# Variants of a Minibinder Against a DNA Repair Methyltransferase

The target was methylated-DNA--protein-cysteine methyltransferase from Pseudomonadota, a protein that repairs alkylated DNA. Its site comprised a strand near the N-terminus and neighboring helices and loops.

Target sequence: MNKQSQPLVKLNFESDYGVISLCANETGITHLNFIPQIDSEWQSREVDNQLLENNRVQSSIGSVSEPALEQRASAHLLQAKQELCEYFSGTRRHFDVALAPKGTEFQQQVWHALTELDYGQSCSYADIAMKIARPKAVRAVGTANGANPIAIIVPCHRVIGKNGTLTGYAYGLELKQKLLSLEGLSV

Starting binder, 86 residues: MIDFGKLNDEEYEELIEVVRREARKYGPDLSLELLRKLNPKDGLVMIMEAGERVTYYFRNGAKAVIEPKELVARDANGKVLFEHRK

Computed backbone of the complex, before any changes:
């Protein structure tokens, strides 16, 4: 069972698919988000004028931590960035970086099942529900899929409708289609 | 507005002075409002936070490392452009 500690380090960087924000703790990657611009989720550890900007969704890191834990967490971030760059170039199909997503036991079951989907393979929510031995939980699987904190590496973009429709994506259907096209799927 | 991708020496020194000033105001943190005014969208390419350290990476290869008691800016070759210690 994964330990659900707070992220210790954050890395924002540009990619051809958008601006990415990665977070990690000592165990692994906790978040991968697409953000509007490189400084969109930047926040002071102390109270600042950002509290007046009501529309910002924030992922914060701890202000004090042990250097050894920060070093381990930073290593996970740098590994994830390297693996993502390889994935975007088409030379990587599987991620080796450790993951530490925070969520309920049910969410973790869904996200784990998602990580077992192969590159270029798609499935439905019903397929995932069957895979976790919860065939009647299709709606709940869809909700857990949408709550995925680690885009791409936990490949929620590979879940599409039974009739081949894209159905939805946290970062918009255009990005979902772009990721599927990178993987060789025509949708 | 400063184009970080095309900073001349004067503009770069001005950026470092602003970052140093803001770091002193907020300890290890930076004023995001001021950075947005000084950072054209082409100049800042990566931000890393680790504990109390924040590192800004610029398209020309320069970087500024900000810590509670130290600010160091270096050019792409690693030459120290500015250093301040408390």
């Amino acid at each position: 069972m994964n330990k659900q500690s707070q992220p210790l380090v954050k890395l924002n960087f540009e990619s051809d698919y958008g601006v990415i924000s990665l977070c990690a703790n000592e165990t692994g990657i906790t978040h991968l988000n697409f953000i509007p611009q490189i400084d969109s989720e930047w926040q002071s550890r102390e109270v600042d004028n950002q509290l007046l900007e009501n529309n910002r969704v924030q992922s914060s890191i701890g202000s004090v931590s042990e250097p050894a834990l920060e070093q381990r967490a930073s290593a996970h971030l740098l590994q994830a960035k390297q693996e993502l760059c390889e994935y975007f170039s088409g030379t990587r199909r599987h991620f080796d970086v450790a993951l530490a997503p925070k969520g309920t036991e049910f969410q973790q079951q869904v996200w784990h099942a998602l990580t077992e989907l192969d590159y270029g393979q798609s499935c439905s929510y019903a397929d995932i529900a069957m895979k976790i031995a919860r065939p009647k939980a299709v709606r709940a699987v869809g909700t857990a899929n949408g709550a995925n904190p680690i885009a791409i590496i936990v490949p929620c973009h590979r879940v599409i409708g039974k009739n081949g429709t894209l159905t939805g994506y946290a970062y918009g259907l255009e990005l979902k289609q772009k990721l599927l096209s990178l993987e060789g799927l025509s949708v | 507005m400063i184009d970080f991708g095309k900073l001349n020496d004067e503009e770069y020194e001005e950026l470092i002075e602003v970052v140093r000033r803001e770091a002193r105001k907020y300890g290890p943190d930076l004023s995001l409002e001021l950075l947005r005014k000084l950072n054209p969208k082409d100049g800042l390419v990566m931000i890393m936070e680790a504990g109390e350290r924040v590192t800004y990476y610029f398209r020309n290869g320069a970087k500024a490392v900000i810590e509670p008691k130290e600010l160091v800016a270096r050019d792409a070759n690693g030459k120290v452009l500015f250093e301040h210690r408390k």

All structures and binding outcomes were computed, and none was measured. Each variant was compared with its parent, the best design up to that point.

## Methionine 46 to isoleucine

Met46, in the binder's first strand, rested against target Leu11, Phe13 and Lys81. The isoleucine variant was predicted to be a far worse binder than the parent and was dropped. It could not be placed reliably on the target. A shorter, branched side chain may have fitted this patch poorly.

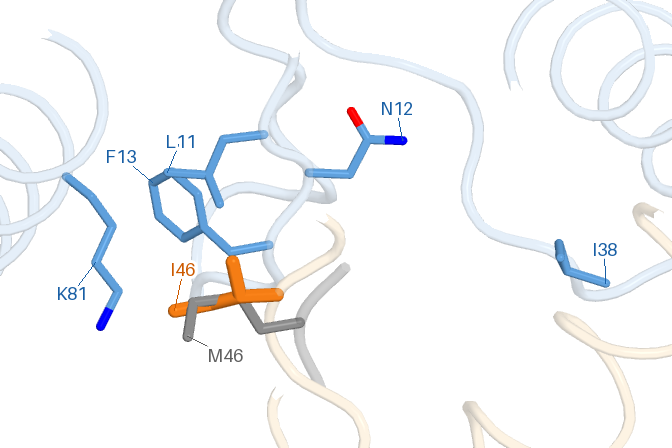
Methionine 46 (gray) to isoleucine (orange), with target residues including Leu11, Phe13 and Lys81 in blue. In every panel, a dashed line is a polar contact in that particular model; a bond that most other predictions lack is treated as absent in the text.

## Isoleucine 47 to tyrosine

Binder Ile47 paired its backbone with target Asn12 and touched Ile38 and Asp39. Carrying tyrosine, the binder was expected to bind worse, so the parent stayed. No dependable binding arrangement emerged, perhaps because the ring was too bulky beside the target loop.

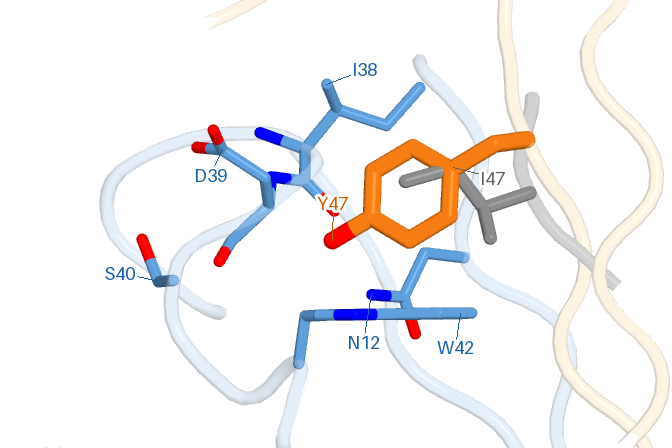
Isoleucine 47 to tyrosine, overlaid on the parent's pose near target Asn12, Ile38, Asp39 and Trp42.

## Methionine 1 to serine and valine 45 to aspartate

Binder Met1 made no lasting contact, while first-strand Val45 grazed target Asn12, Phe13, Glu14 and Ile38. Serine and aspartate together brought a large predicted gain, and this variant became the parent.

The binder shifted, and Asp45 formed a salt bridge with target Lys81. Binder Met46 and Met48 reached target Leu78, and Met48 also met Val9, while packing against target Phe13 and Ile38 was lost. Ser1 remained uninvolved, making charge pairing the likelier explanation, although neither mutation was tested alone.

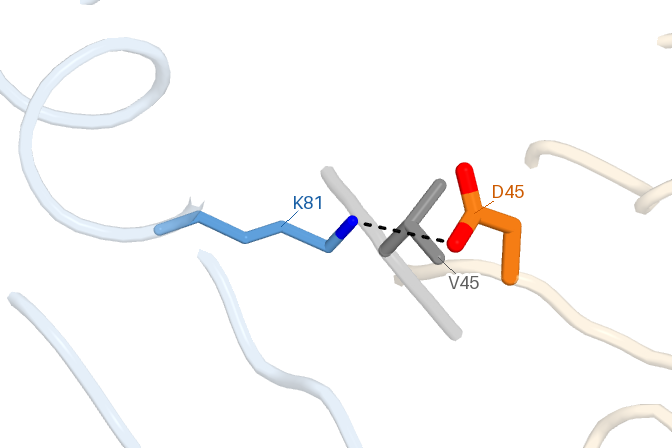
Valine 45 to aspartate beside target Lys81, with the old binder overlaid on the new pose.

## Isoleucine 16 to leucine and arginine 21 to glutamate

Neither Ile16 nor Arg21, in the binder's first helix, consistently touched the target. The variant with leucine and glutamate was modelled as about as good a binder as the parent, which was kept. The pose moved, but neither replacement engaged the target.

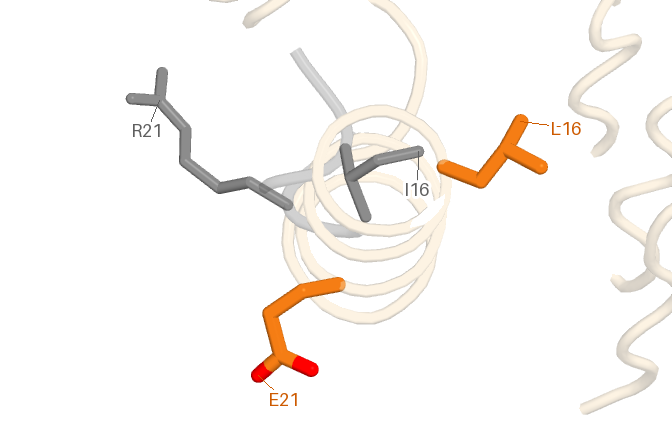
Isoleucine 16 to leucine and arginine 21 to glutamate, with the old binder overlaid on the new pose.

## Aspartate 3 to serine and proline 28 to tyrosine

Binder loop residues Asp3 and Pro28 lacked stable target contacts. With serine and tyrosine, the binder was predicted to bind far better and became the parent.

Neither new residue held a contact, but the binder repositioned. Its Arg21 gained a salt bridge to target Glu41 and a hydrogen bond to the Ser40 backbone, while its Met48 left target Val9 and Leu78. The benefit seemed indirect and could not be assigned to either mutation.

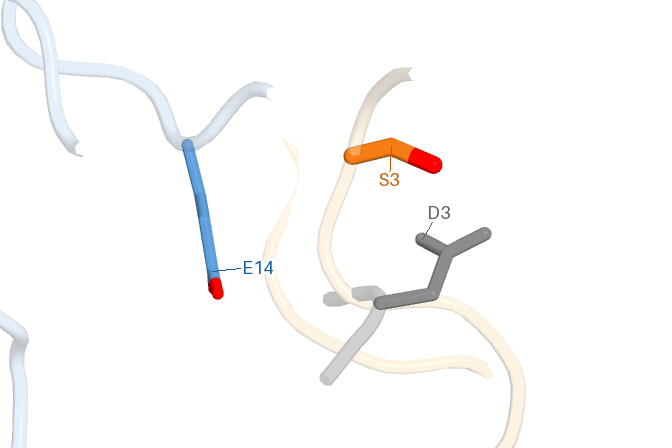
Aspartate 3 to serine near target Glu14, with the old binder overlaid on the new pose.

## Glutamate 14 to glutamine and methionine 48 to alanine

Binder Glu14, in the first helix, touched target Asp39 despite their like charges and hydrogen-bonded to the Ser40 backbone. Binder Met48 lay against target Leu11 and Ser74. The pair of mutations was a predicted loss and was discarded.

Gln14 still touched Ser40 but lost the hydrogen bond, and Ala48 only brushed target Lys10 and Leu11. Either loss could have outweighed any relief of repulsion.

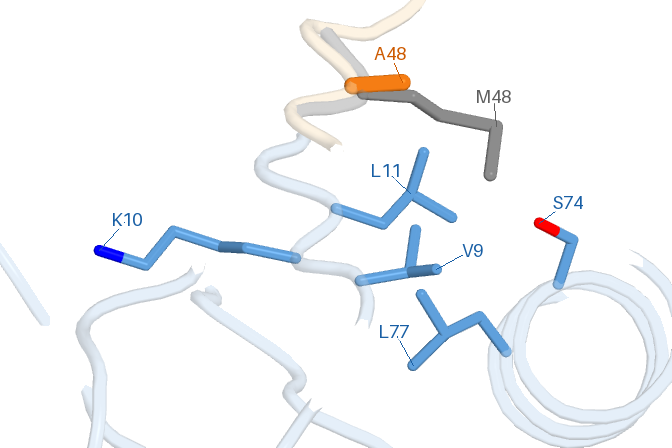
Methionine 48 to alanine among target residues including Lys10, Leu11 and Ser74.

## Glutamate 70 to arginine and glutamate 83 to alanine

These glutamates, in the binder's fourth and fifth strands, had no regular target partners. The variant's computed binding roughly matched that of the parent, which stayed. Arg70 and Ala83 found no partners either, and binder Lys25 parted from target Arg45 without evident benefit.

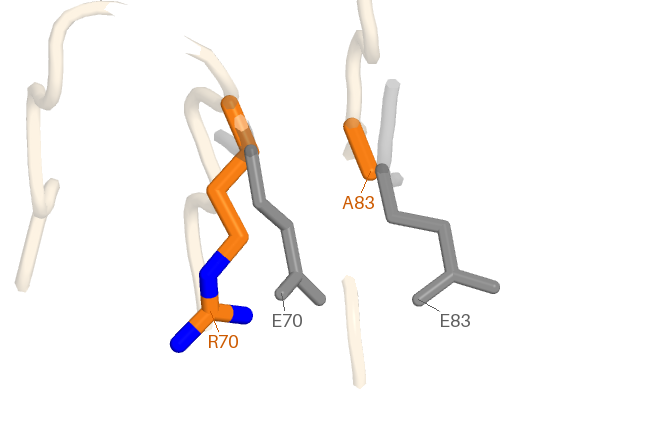
Glutamate 70 to arginine and glutamate 83 to alanine on the binder.

## Glutamate 14 to leucine and arginine 53 to glutamate

Binder Glu14 contacted target Asp39 and Ser40, and second-strand Arg53 formed a salt bridge with target Glu70. Carrying both mutations, the binder was expected to bind far worse and was set aside.

Neither replacement kept a contact. Binder Arg21 also lost its bond to target Ser40, and binder Ala50 left target Glu70. Leucine's side chain cannot hydrogen-bond, and Glu53 would repel the former salt-bridge partner, so both plausibly contributed.

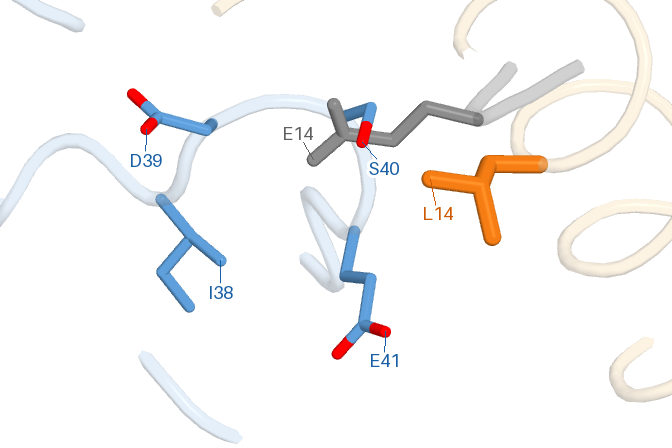
Glutamate 14 to leucine beside target Ile38, Asp39, Ser40 and Glu41.

## Isoleucine 2 to glutamate

Ile2, in the binder's N-terminal loop, touched target Cys85. Glutamate here was neutral for predicted binding and was not adopted. That contact vanished, as did those of binder Arg21 with target Ser40 and Glu41 and of binder Ile47 with target Trp42. The contacts did not explain why this cost so little.

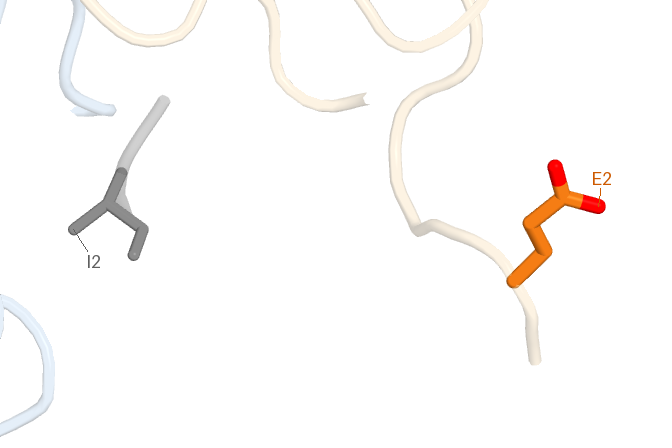
Isoleucine 2 to glutamate, with the old binder overlaid on the new pose.

## Lysine 25 to histidine

Lys25, in the binder's first helix, pressed against the similarly charged target Arg45. The histidine variant was predicted to be a better binder and became the parent.

His25 touched and hydrogen-bonded to target Gln43. Binder Ser1 and Tyr56 gained hydrogen bonds to target Glu14 and Trp42, respectively, and binder Leu44 regained target Ile38. A mostly neutral, polar ring probably helped by exchanging repulsion for a hydrogen bond.

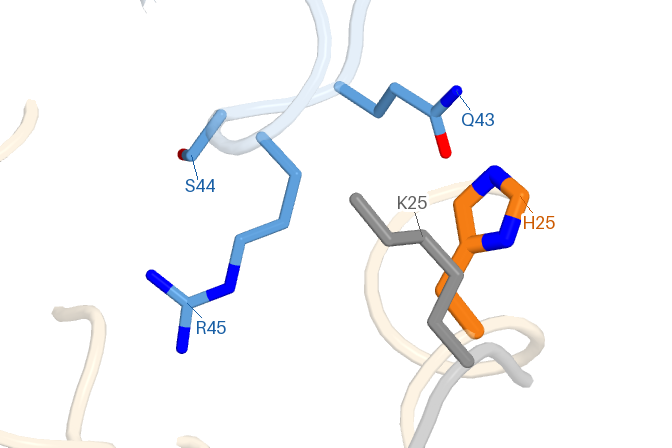
Lysine 25 to histidine beside target Gln43, Ser44 and Arg45.

## Isoleucine 16 to leucine

Binder Ile16 still had no persistent target contact. With leucine, the binder was modelled to bind like the parent, which was retained. Leu16 also stayed out of the interface, consistent with a tolerant position, although binder Glu49 lost its hydrogen bond to target Ser44.

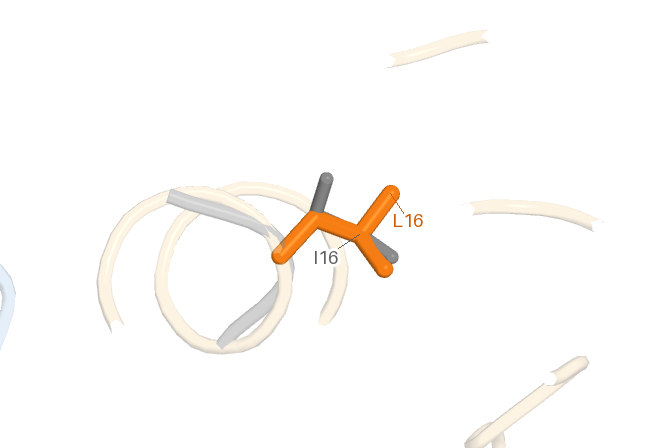
Isoleucine 16 to leucine on the binder.

## Serine 3 to tyrosine and phenylalanine 4 to tyrosine

In the binder's N-terminal loop, Ser3 hydrogen-bonded to target Glu14, and Phe4 leaned on target Glu14 and Ser15. The two tyrosines were a large predicted loss and were not kept.

Tyr3 only skimmed target Glu14 and Trp42, while Tyr4 made a backbone hydrogen bond with that glutamate. The pose shifted, returning binder Met48 to target Val9 and Leu78 but costing binder Glu14 its contact with target Asp39 and its bond to Ser40. Added bulk may have displaced the binder.

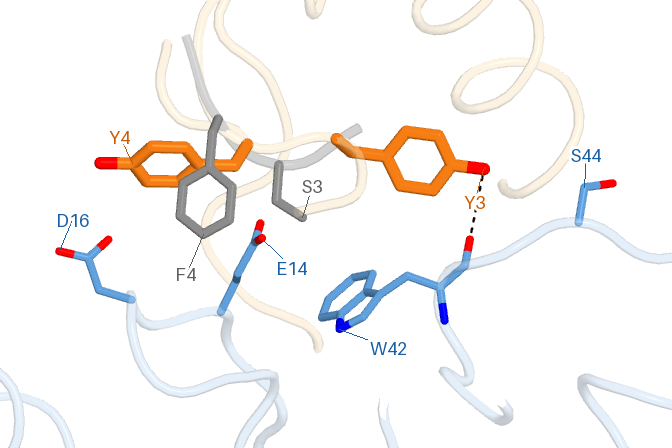
Serine 3 and phenylalanine 4 to tyrosine near target Glu14, Asp16 and Trp42, with the old binder overlaid on the new pose.

## Isoleucine 2 to threonine and glutamate 22 to leucine

In this parent, Ile2 touched target Ile38, and first-helix Glu22 hydrogen-bonded to the backbone and side chain of target Ser44. The variant was computed to be a worse binder and was dropped.

Thr2 had no stable partner, and Leu22 settled against target Trp42. Among other rearrangements, binder Arg21 gained a salt bridge to target Asp39, and binder Ser1 lost its bond to target Glu14. The new contacts apparently did not repay the losses.

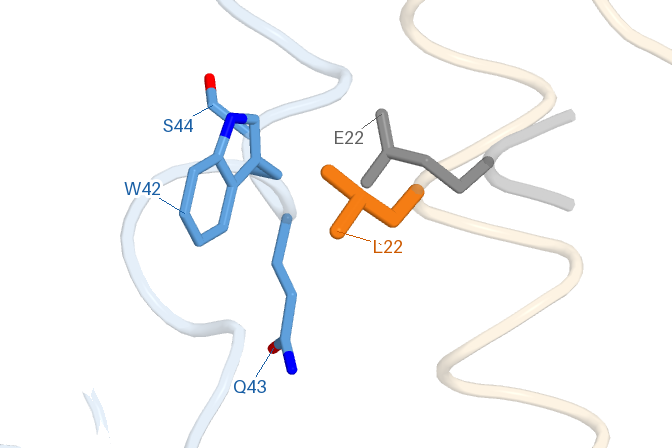
Glutamate 22 to leucine beside target Trp42, Gln43 and Ser44.

## Arginine 21 to asparagine and glutamate 49 to asparagine

Binder Arg21 formed a salt bridge with target Glu41. Binder Glu49 paired its backbone with target Lys10 and hydrogen-bonded to Ser44, close to the like-charged Asp48. Carrying both asparagines, the binder was predicted to bind far worse, so the parent stayed.

No reliable complex emerged. Asparagine cannot form a salt bridge and generally suits strands poorly, so either mutation could have mattered.

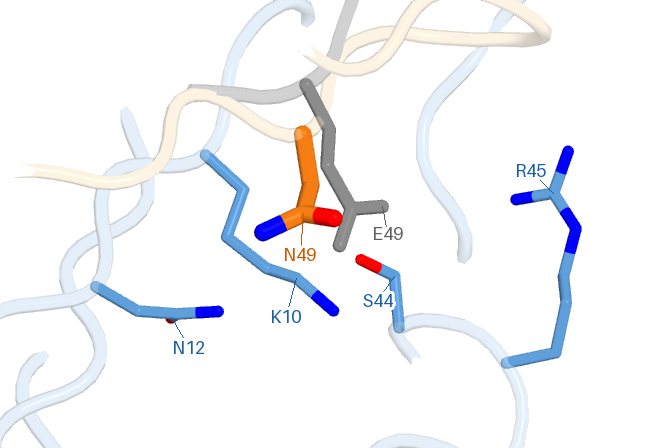
Glutamate 49 to asparagine, overlaid on the parent's pose near target Lys10, Asn12, Ser44 and Arg45.

## Arginine 21 to tyrosine

Binder Arg21 lay against the oppositely charged target Glu41. Tyrosine here was a loss for predicted binding and was not adopted.

Tyr21 scarcely reached target Trp42 and Arg45. Binder Glu22 and Glu49 lost hydrogen bonds to target Ser44, and binder Leu44 left target Ile38. The salt bridge probably mattered in this pose, whereas glutamate had been tolerated here in a parent that lacked the bridge.

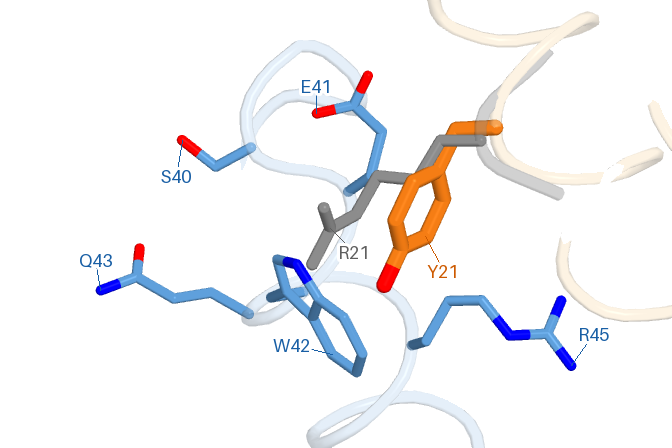
Arginine 21 to tyrosine near target residues including Glu41, Trp42 and Arg45.

## The best design and what the predictions favor

The best design was the lysine 25 to histidine variant, which inherited Ser1, Ser3, Tyr28 and Asp45. It was predicted to bind far better than the start, with a confidently modelled interface.

Final sequence: SISFGKLNDEEYEELIEVVRREARHYGYDLSLELLRKLNPKDGLDMIMEAGERVTYYFRNGAKAVIEPKELVARDANGKVLFEHRK

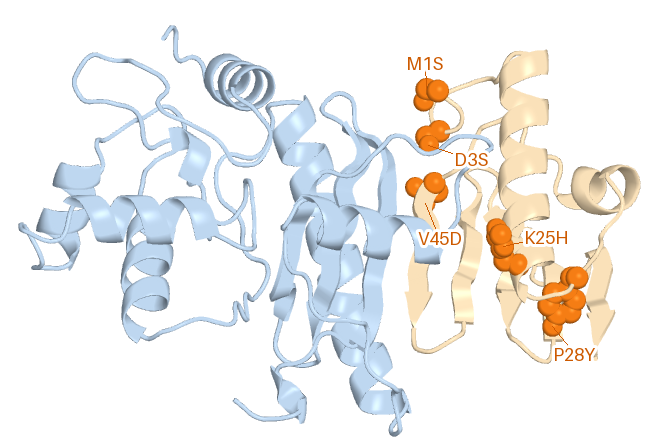
The final complex, with the target pale blue, the binder pale orange and side chains that differ from the start as orange spheres.

The predictions favored a binder strand paired through positions 47 and 49 with the backbone of target Asn12 and Lys10. Flexible, hydrophobic methionines at 46 and 48 covered target Leu11 and the adjacent helix. Binder Asp45 and Arg53 complemented target Lys81 and Glu70, although positions 45, 48, 49 and 53 were only changed alongside others.

Along the binder's first helix, the predictions favored polar side chains: arginine at 21 for target Glu41, histidine at 25 for Gln43 and, less certainly, glutamates at 14 and 22 for Ser40 and Ser44. They argued against isoleucine at 46, tyrosine at 21 or 47, paired tyrosines at 3 and 4, and lysine at 25 facing target Arg45.